# Shaping a nanobody interface against RimP

The target was a Mycoplasmopsis protein containing the C-terminal domain of ribosome maturation factor RimP. Its site was a patch of beta strands and adjoining loops, with acidic residues on one side, basic residues on the other and nonpolar side chains between them.

Target sequence, possibly a single domain: MNWKEILQKEFGNDVFDAKIEKEDGITFLFVTSNYSDMNQVEELAKKISDFLNLNYENKMNFDSLSVQSKGVKLVYEIDELGELINEFIEVNLIKNLNKQEKFIGKLLEVNEDSILVEWNAKGQFRKQVIEKTNIKKVEKHIKF

Starting nanobody sequence: EVQLVESGGGLVQAGGSLRLSCVASGIIIEENQMAWYRQPPGNERDWVATIYNSYTAYADSVKGRFTVSRDNAKNTLYLQMNSLEPEDTATYYCWDEYNEIWGQGTLVTVSS

Structure prediction before any mutation:
């Protein structure tokens, strides 16, 4: 039974991968979603469960269904920063700027030598130019 | 003491042009990150343009119409405003990012 092909035929590109794995004596169908939003992952899980119960009730070679998101890349190299335009990021500096060792904010522009970050300075949205040579590390900023 | 003094504001017809100046004293703007902001009547202060070395950046609403520049010999920051629209009506402020100093502002009124 090729569950990846079955689920990709029904759900298209919403399903990245599907495989059978055994954990603690329980056999799982692990489905990896192309969604990163947990609400969308949960909705896909409900659709997959309904589809399997309607069409494959007596043909399932697994005990449980697990649907998870594809992993999210958090740390970015300097040459990858174009992917983060309009995203919230954390930029750690080699040398402090305005007594800041890092900036957390929205990446507005990436040019050859520098980036422009919009950050919240005590309720004022300011724009900070940061030279690429002063960047120690860039991470995508995930709020919980 | 660091001071920023804006000038060049006034009343202008839609489609017209103005050049704003910001004369700095007590600092050397050449090595500094400088910016223009504006505050429309009854609204919050909005970013307009930033300059650092040769790098310039603009708010989407003014791209192609406004140009930020400086004359390092005169220690002066400029904002050339072309194709002015009534929505550009605001008090314009010069901002020194490093010293965190505002100018007093200069009023620009664009009539239709």
């Amino acid at each position: 039974m090729n569950w990846k092909e079955i689920l990709q035929k029904e759900f298209g590109n919403d399903v990245f991968d599907a495989k059978i794995e055994k954990e603690d004596g329980i056999t799982f169908l692990f489905v990896t979603s192309n969604y990163s939003d947990m609400n969308q992952v949960e909705e896909l899980a409900k659709k997959i469960s309904d589809f399997l119960n309607l069409n494959y009730e007596n043909k399932m070679n697994f005990d449980s269904l697990s649907v998870q998101s594809k992993g999210v890349k958090l740390v970015y190299e300097i040459d990858e920063l174009g992917e983060l335009i309009n995203e919230f990021i954390e930029v750690n500096l080699i040398k402090n700027l305005n007594k800041q060792e890092k900036f957390i904010g929205k990446l507005l522009e990436v040019n050859e030598d520098s980036i422009l970050v919009e950050w919240n300075a005590k309720g004022q949205f300011r724009k900070q130019v940061i030279e690429k040579t002063n960047i120690k590390k860039v991470e995508k900023h995930i709020k919980f | 003491e660091v001071q920023l003094v804006e000038s060049g504001g006034g009343l202008v017809q839609a489609g017209g042009s103005l050049r704003l100046s910001c004369v700095a004293s007590g600092i050397i703007i050449e090595e500094n990150q400088m910016a223009w902001y504006r505050q429309p009547p009854g609204n919050e202060r909005d970013w307009v343009a930033t300059i650092y070395n040769s790098y310039t950046a603009y708010a989407d609403s003014v791209k192609g119409r406004f140009t930020v520049s400086r004359d390092n010999a005169k220690n002066t920051l400029y904002l050339q405003m072309n194709s002015l629209e009534p929505e550009d009506t605001a008090t314009y402020y010069c901002w020194d990012e490093y010293n965190e100093i505002w100018g007093q502002g200069t009023l620009v009124t664009v009539s239709s």

Every structure and binding outcome described here was predicted by computation, not measured. Residues are numbered sequentially along each chain, without an antibody numbering scheme. Each trial changed the running best, initially the starting nanobody, in its binding loops: CDR1, CDR2 and CDR3.

## The three loops and the target strands

Trial 1 combined N53D, Y55W and A57D in CDR2 with Y98D in CDR3, and predicted affinity decreased sharply. Binder Y55 had hydrogen-bonded to target E109 and rested against N111, L116 and V129, while the other three positions only grazed the target. The variant could not be placed reliably. New aspartates near target E109 and E131 may have been repelled, but no single change could be blamed.

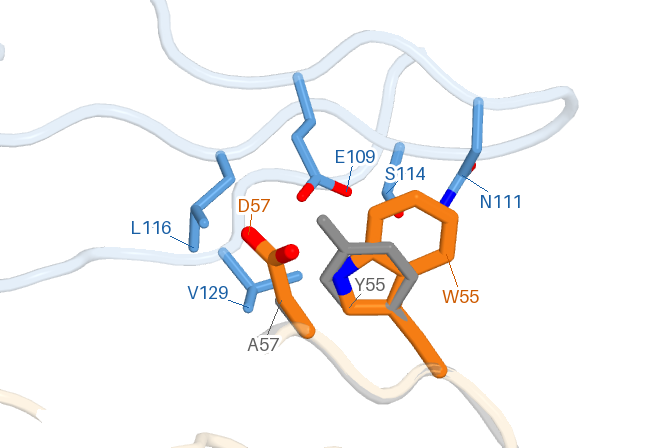
Y55W and A57D overlaid on the earlier pose near target E109, N111 and L116, with old side chains gray, new ones orange and target residues blue. The close-ups each come from a single predicted structure, whose polar contacts are dashed; a bond that most other predictions lack is treated as absent in the text.

Trial 2 made Q33S in CDR1, T50W in CDR2, and W95E and E97I in CDR3, for a large predicted loss. Binder Q33 had hydrogen-bonded to the target strand spanning K127 to V129, with binder T50 nearby. Binder W95 had leaned on target R126, to which E97 formed a salt bridge. No dependable pose emerged, plausibly because both the strand and the arginine lost their partners.

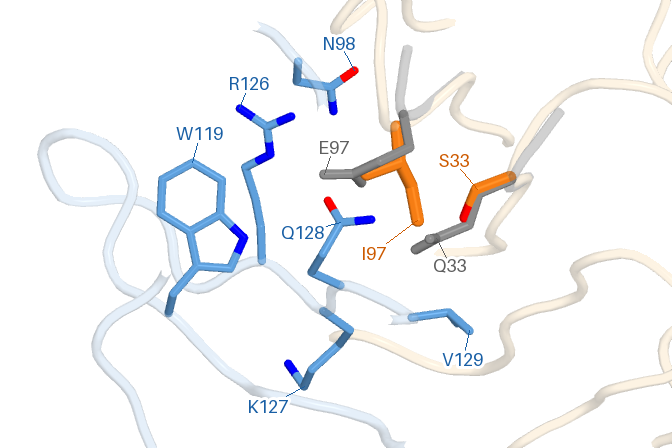
E97I and Q33S overlaid on the earlier pose beside target N98 and R126 through V129.

In trial 3, the CDR3 change E100N alone was predicted to impair binding. The glutamate had lain against target R126 in a salt bridge, which neutral asparagine cannot form. The variant's placement was uncertain, but the result suggested that this charge helped in the starting design.

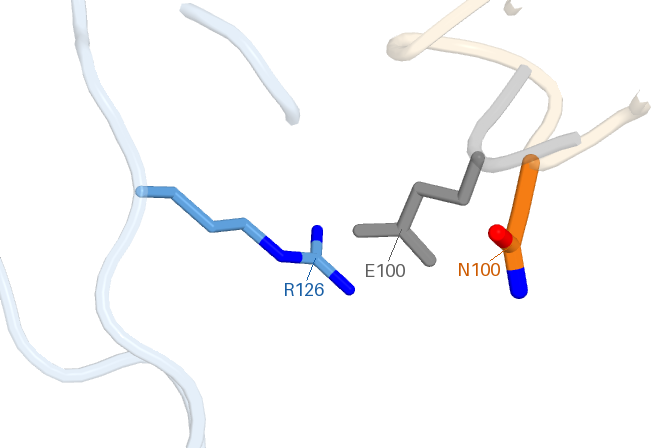
E100N beside target R126.

Trial 4 tested Q33S by itself, and predicted affinity decreased. Glutamine had hydrogen-bonded to target Q128 and the backbone of K127 and V129. Serine is also polar, but was probably too short to span that gap, and no reliable pose was found.

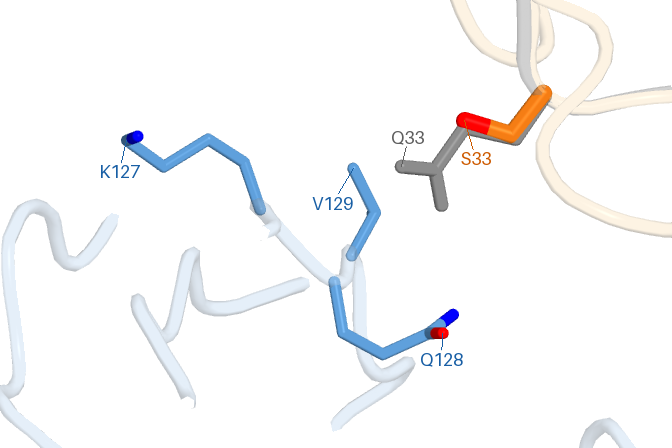
Q33S overlaid on the earlier pose next to target K127, Q128 and V129.

Trial 5 paired Y55E with E97N and was predicted to be strongly deleterious. The first change put a carboxylate where tyrosine had bonded to acidic target E109, and the second removed a charge facing target R126. Either could have hurt, and the new contacts could not be assigned.

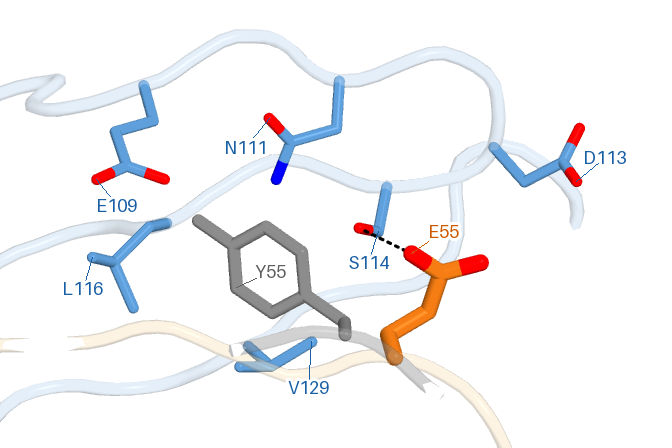
Y55E among target E109, N111, D113 and L116.

Y52V in CDR2 and E97R, made together in trial 6, were predicted to diminish binding greatly. Binder Y52 had covered target V129 and hydrogen-bonded to E131, a bond that valine cannot make. Arginine at binder position 97 would face target R126, so attraction may have turned into repulsion, though no trustworthy pose confirmed this.

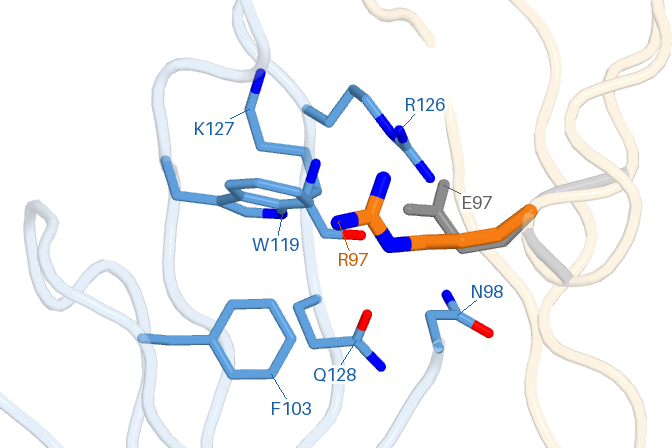
E97R overlaid on the earlier pose near target N98, W119 and R126.

Trial 7 introduced Y52F, Y55R, Y98R and E100R, and the predicted loss was large. The binder gave up the hydroxyls that had bonded to target E131 and E109, along with a salt bridge to target R126. The complex was poorly defined. Positive CDR3 side chains near that arginine may have added to the cost.

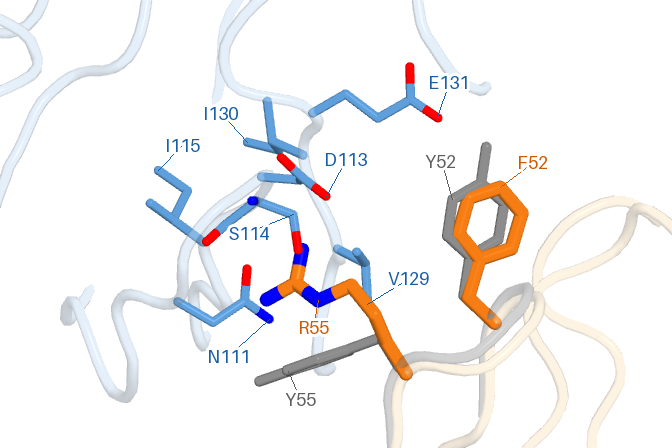
Y55R and Y52F overlaid on the earlier pose near target D113, V129 and E131.

In trial 8, Q33H was predicted to be deleterious, and it gave no reliable pose. Histidine can donate and accept hydrogen bonds, but its rigid ring presumably could not meet the target backbone as glutamine's flexible amide had. Together with Q33S, this suggested that reach and geometry mattered beyond polarity alone.

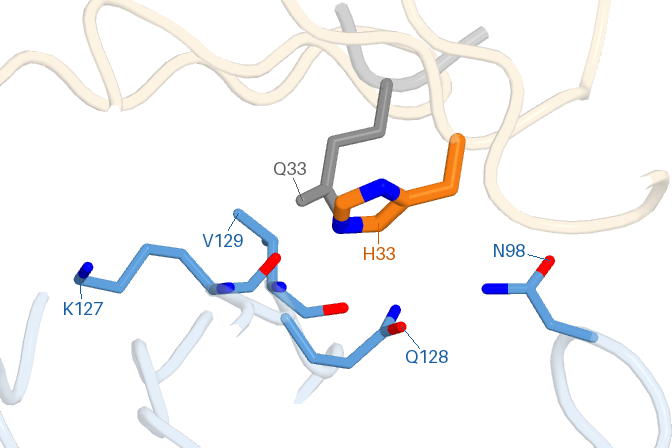
Q33H beside target N98, K127, Q128 and V129.

Trial 9 combined Y52L, N53R, E97D and E100N, and predicted affinity increased. Binder L52 nestled against target L97 and V129, exchanging tyrosine's hydrogen bond to E131 for purely nonpolar contact. Binder R53 formed a salt bridge with that glutamate, which asparagine had only brushed. In CDR3, the shorter D97 kept the salt bridge to target R126 and hydrogen-bonded to N98, while N100 scarcely reached R126.

Elsewhere, binder T50 settled onto target V129, binder Y55 moved off it, and binder D60 came near the like-charged target E109. Since E100N alone had been a predicted loss, its companions apparently offset or removed that cost, although none could be credited individually. All four changes entered the running best.

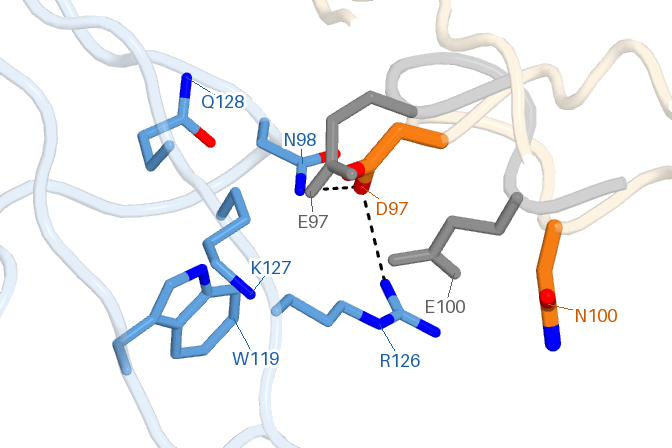
E97D and E100N near target N98, W119 and R126.

Trial 10 applied Q33K, Y55R, A57D and the reversal N100E, a set predicted to impair binding severely. Binder Q33 had still bonded to the target strand, Y55 had lain against target D113, S114 and E131, and A57 against L116. Lysine cannot accept hydrogen bonds as glutamine does, and aspartate may have been repelled by target E109. Without a credible pose, it was unclear whether binder E100 regained its salt bridge.

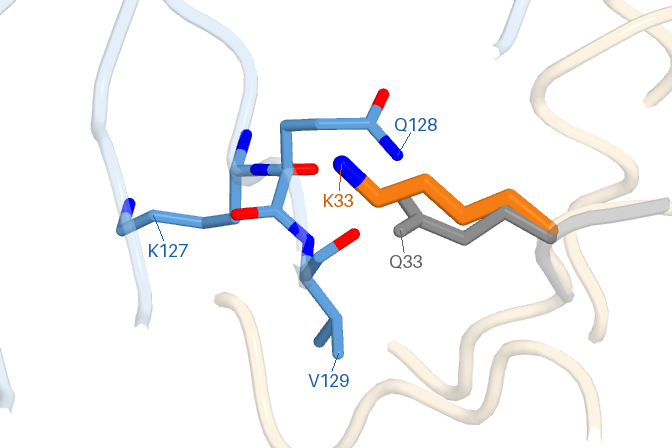
Q33K overlaid on the earlier pose beside target K127, Q128 and V129.

The CDR1 change I29V, in trial 11, was predicted to be neutral. Neither side chain made lasting contact with the target, which probably explained why trimming a methyl group mattered little. The running best kept I29.

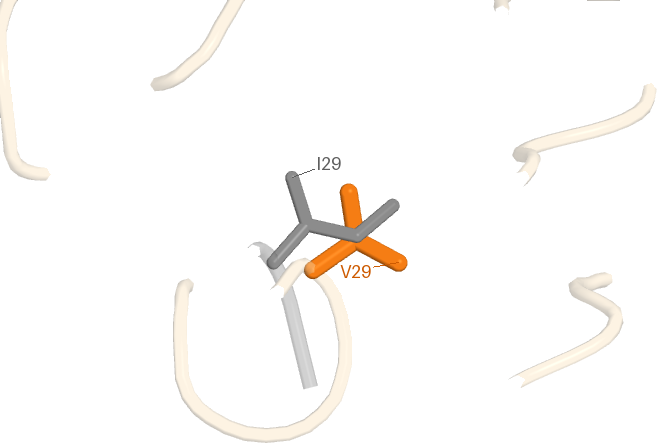
I29V, with no target residue close enough to draw.

## CDR2 and the target surface from E109 to L116

Trial 12 made the single change A57H, which was predicted to boost binding. Alanine had rested on target L116. Histidine kept that contact, extended it to target I115 and V129, and hydrogen-bonded to E109, N111 and S114. The backbone of binder T56 also gained a hydrogen bond to target N111, and binder Q33 again pressed against V129.

The imidazole ring seemed to suit this mixed surface, offering a flat face to nonpolar groups and nitrogens to polar ones. Here the predicted gain could be assigned to one change, and H57 joined the running best.

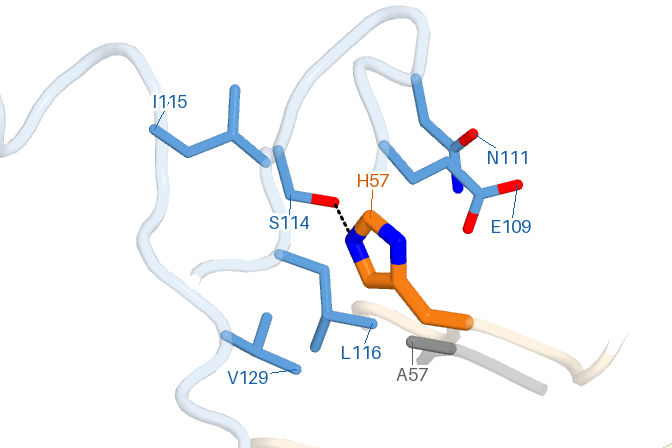
A57H among target E109, N111, S114, I115, L116 and V129.

With L52K, R53F, H57Q and Y58L in trial 13, predicted affinity decreased steeply. These changes put a charge where leucine had met target L97 and V129, removed the salt bridge to target E131, and replaced the histidine ring. Binder Y58 had only skimmed target E109. The variant had no settled pose, and several of these changes may have contributed.

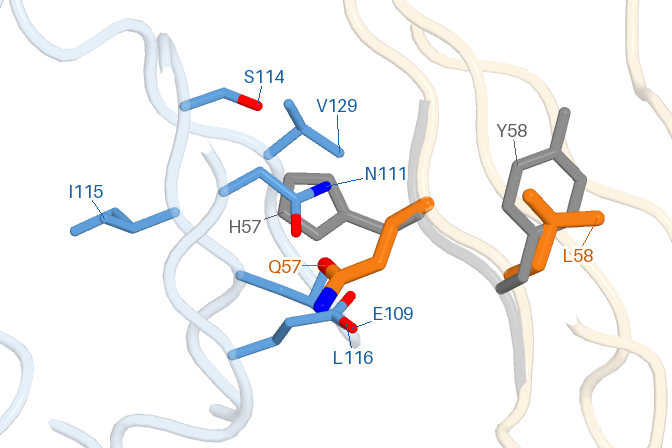
H57Q and Y58L overlaid on the earlier pose near target E109, N111 and L116.

Trial 14, comprising L52M, R53K, H57S and D97G, brought a large predicted loss. Methionine and lysine preserved the general chemistry of their positions. Serine, however, probably could not reach all of histidine's partners, and glycine had no side chain to pair with target R126. The structure was too uncertain to separate these effects.

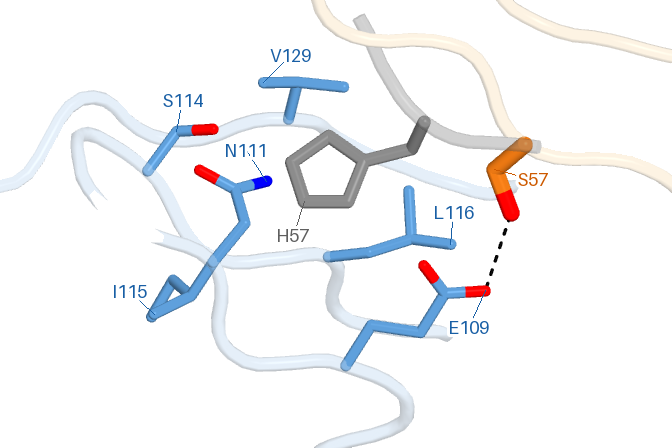
H57S near target E109, N111, S114 and L116.

Trial 15 paired Y55H with H57V and was predicted to diminish binding greatly. Binder H55 stayed against target D113 and hydrogen-bonded to S114, but of histidine's contacts V57 retained only target V129. The nanobody shifted: its framework residues E44 and W47 picked up target Q124 and V129, respectively, while Q33 lost its bonds to target Q128 and the K127 backbone. This suggested that H57 had helped orient the whole binder, although Y55H may have shared responsibility.

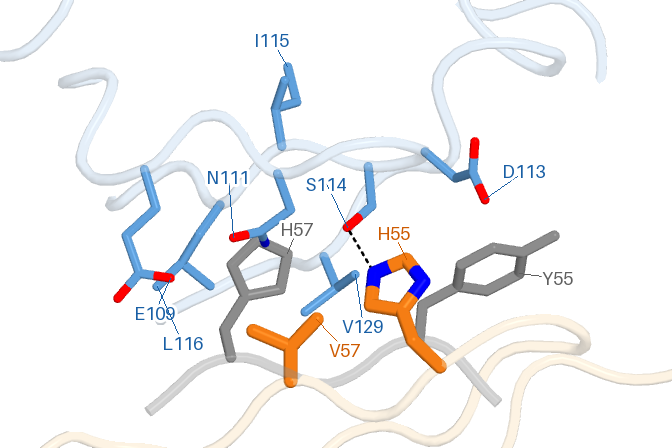
H57V and Y55H near target E109, D113, S114 and V129.

In trial 16, L52E, Y55N, D97S and Y98R were together predicted to be highly deleterious. Binder L52 had occupied a nonpolar spot, Y55 had lain along target D113, S114 and E131, D97 had paired with target R126, and Y98 had rested on target N98 and K99. No clear pose resulted. An acid near target E131, an arginine near K99 and the missing salt bridge were all plausible causes.

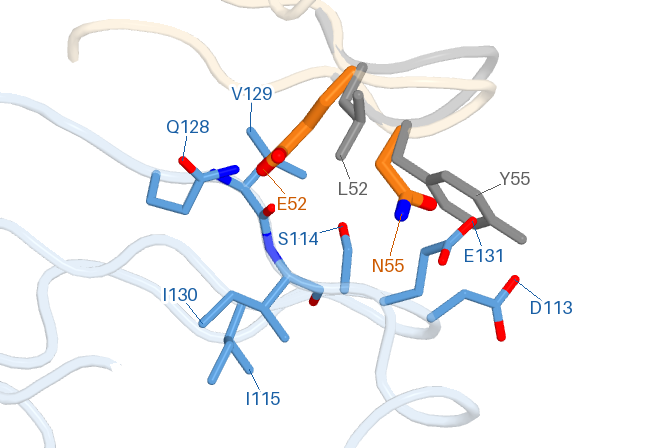
Y55N and L52E overlaid on the earlier pose near target S114, V129 and E131.

Trial 17 combined Y55N with Y58W and was predicted to improve binding. The smaller binder N55 kept contact with target S114 but gave up D113 and E131, while W58, like the tyrosine before it, only brushed target E109. These contacts did not explain the predicted gain, and neither change was tested alone. Both entered the running best.

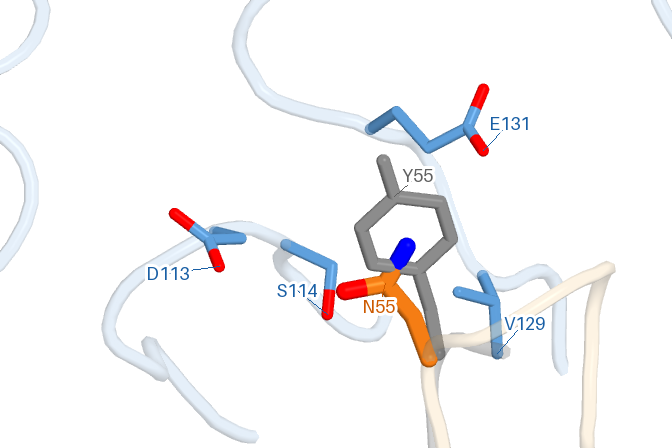
Y55N beside target D113, S114, V129 and E131.

## The interface as a whole

The best design overall came from trial 17 and carried Y52L, N53R, Y55N, A57H, Y58W, E97D and E100N. It showed a large predicted gain over the start, and its interface was modelled with moderate confidence.

Final nanobody sequence: EVQLVESGGGLVQAGGSLRLSCVASGIIIEENQMAWYRQPPGNERDWVATILRSNTHWADSVKGRFTVSRDNAKNTLYLQMNSLEPEDTATYYCWDDYNNIWGQGTLVTVSS

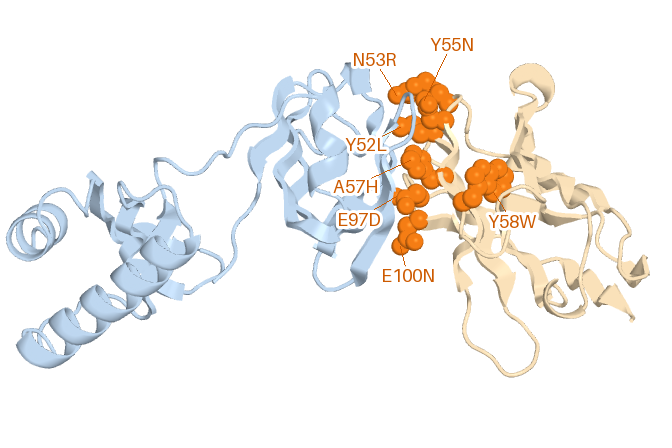
The final complex, with the target pale blue, the binder pale orange and side chains that differ from the start as orange spheres.

The predictions favored a binder with glutamine at position 33, bonding to the target backbone at K127 and V129, and histidine at 57, engaging target E109, N111 and S114 while covering L116. Single changes supported both choices.

Evidence from combined changes favored a nonpolar leucine at binder position 52 against target L97 and V129, arginine at 53 opposite target E131, and an acid at 97 opposite target R126. Binder aromatics completed the modelled interface: W47 on target L116 and K127, W95 on R126, and Y98 on N98 and K99. Framework K63 formed a salt bridge with target E109. Binder N55 and W58 were favored as a pair, for unclear reasons.

The predictions argued against replacing binder Q33 or H57. They also disfavored combinations that added acids to CDR2, put a charge at position 52, removed the acid at 97, or brought arginines into CDR3 near the target's basic residues.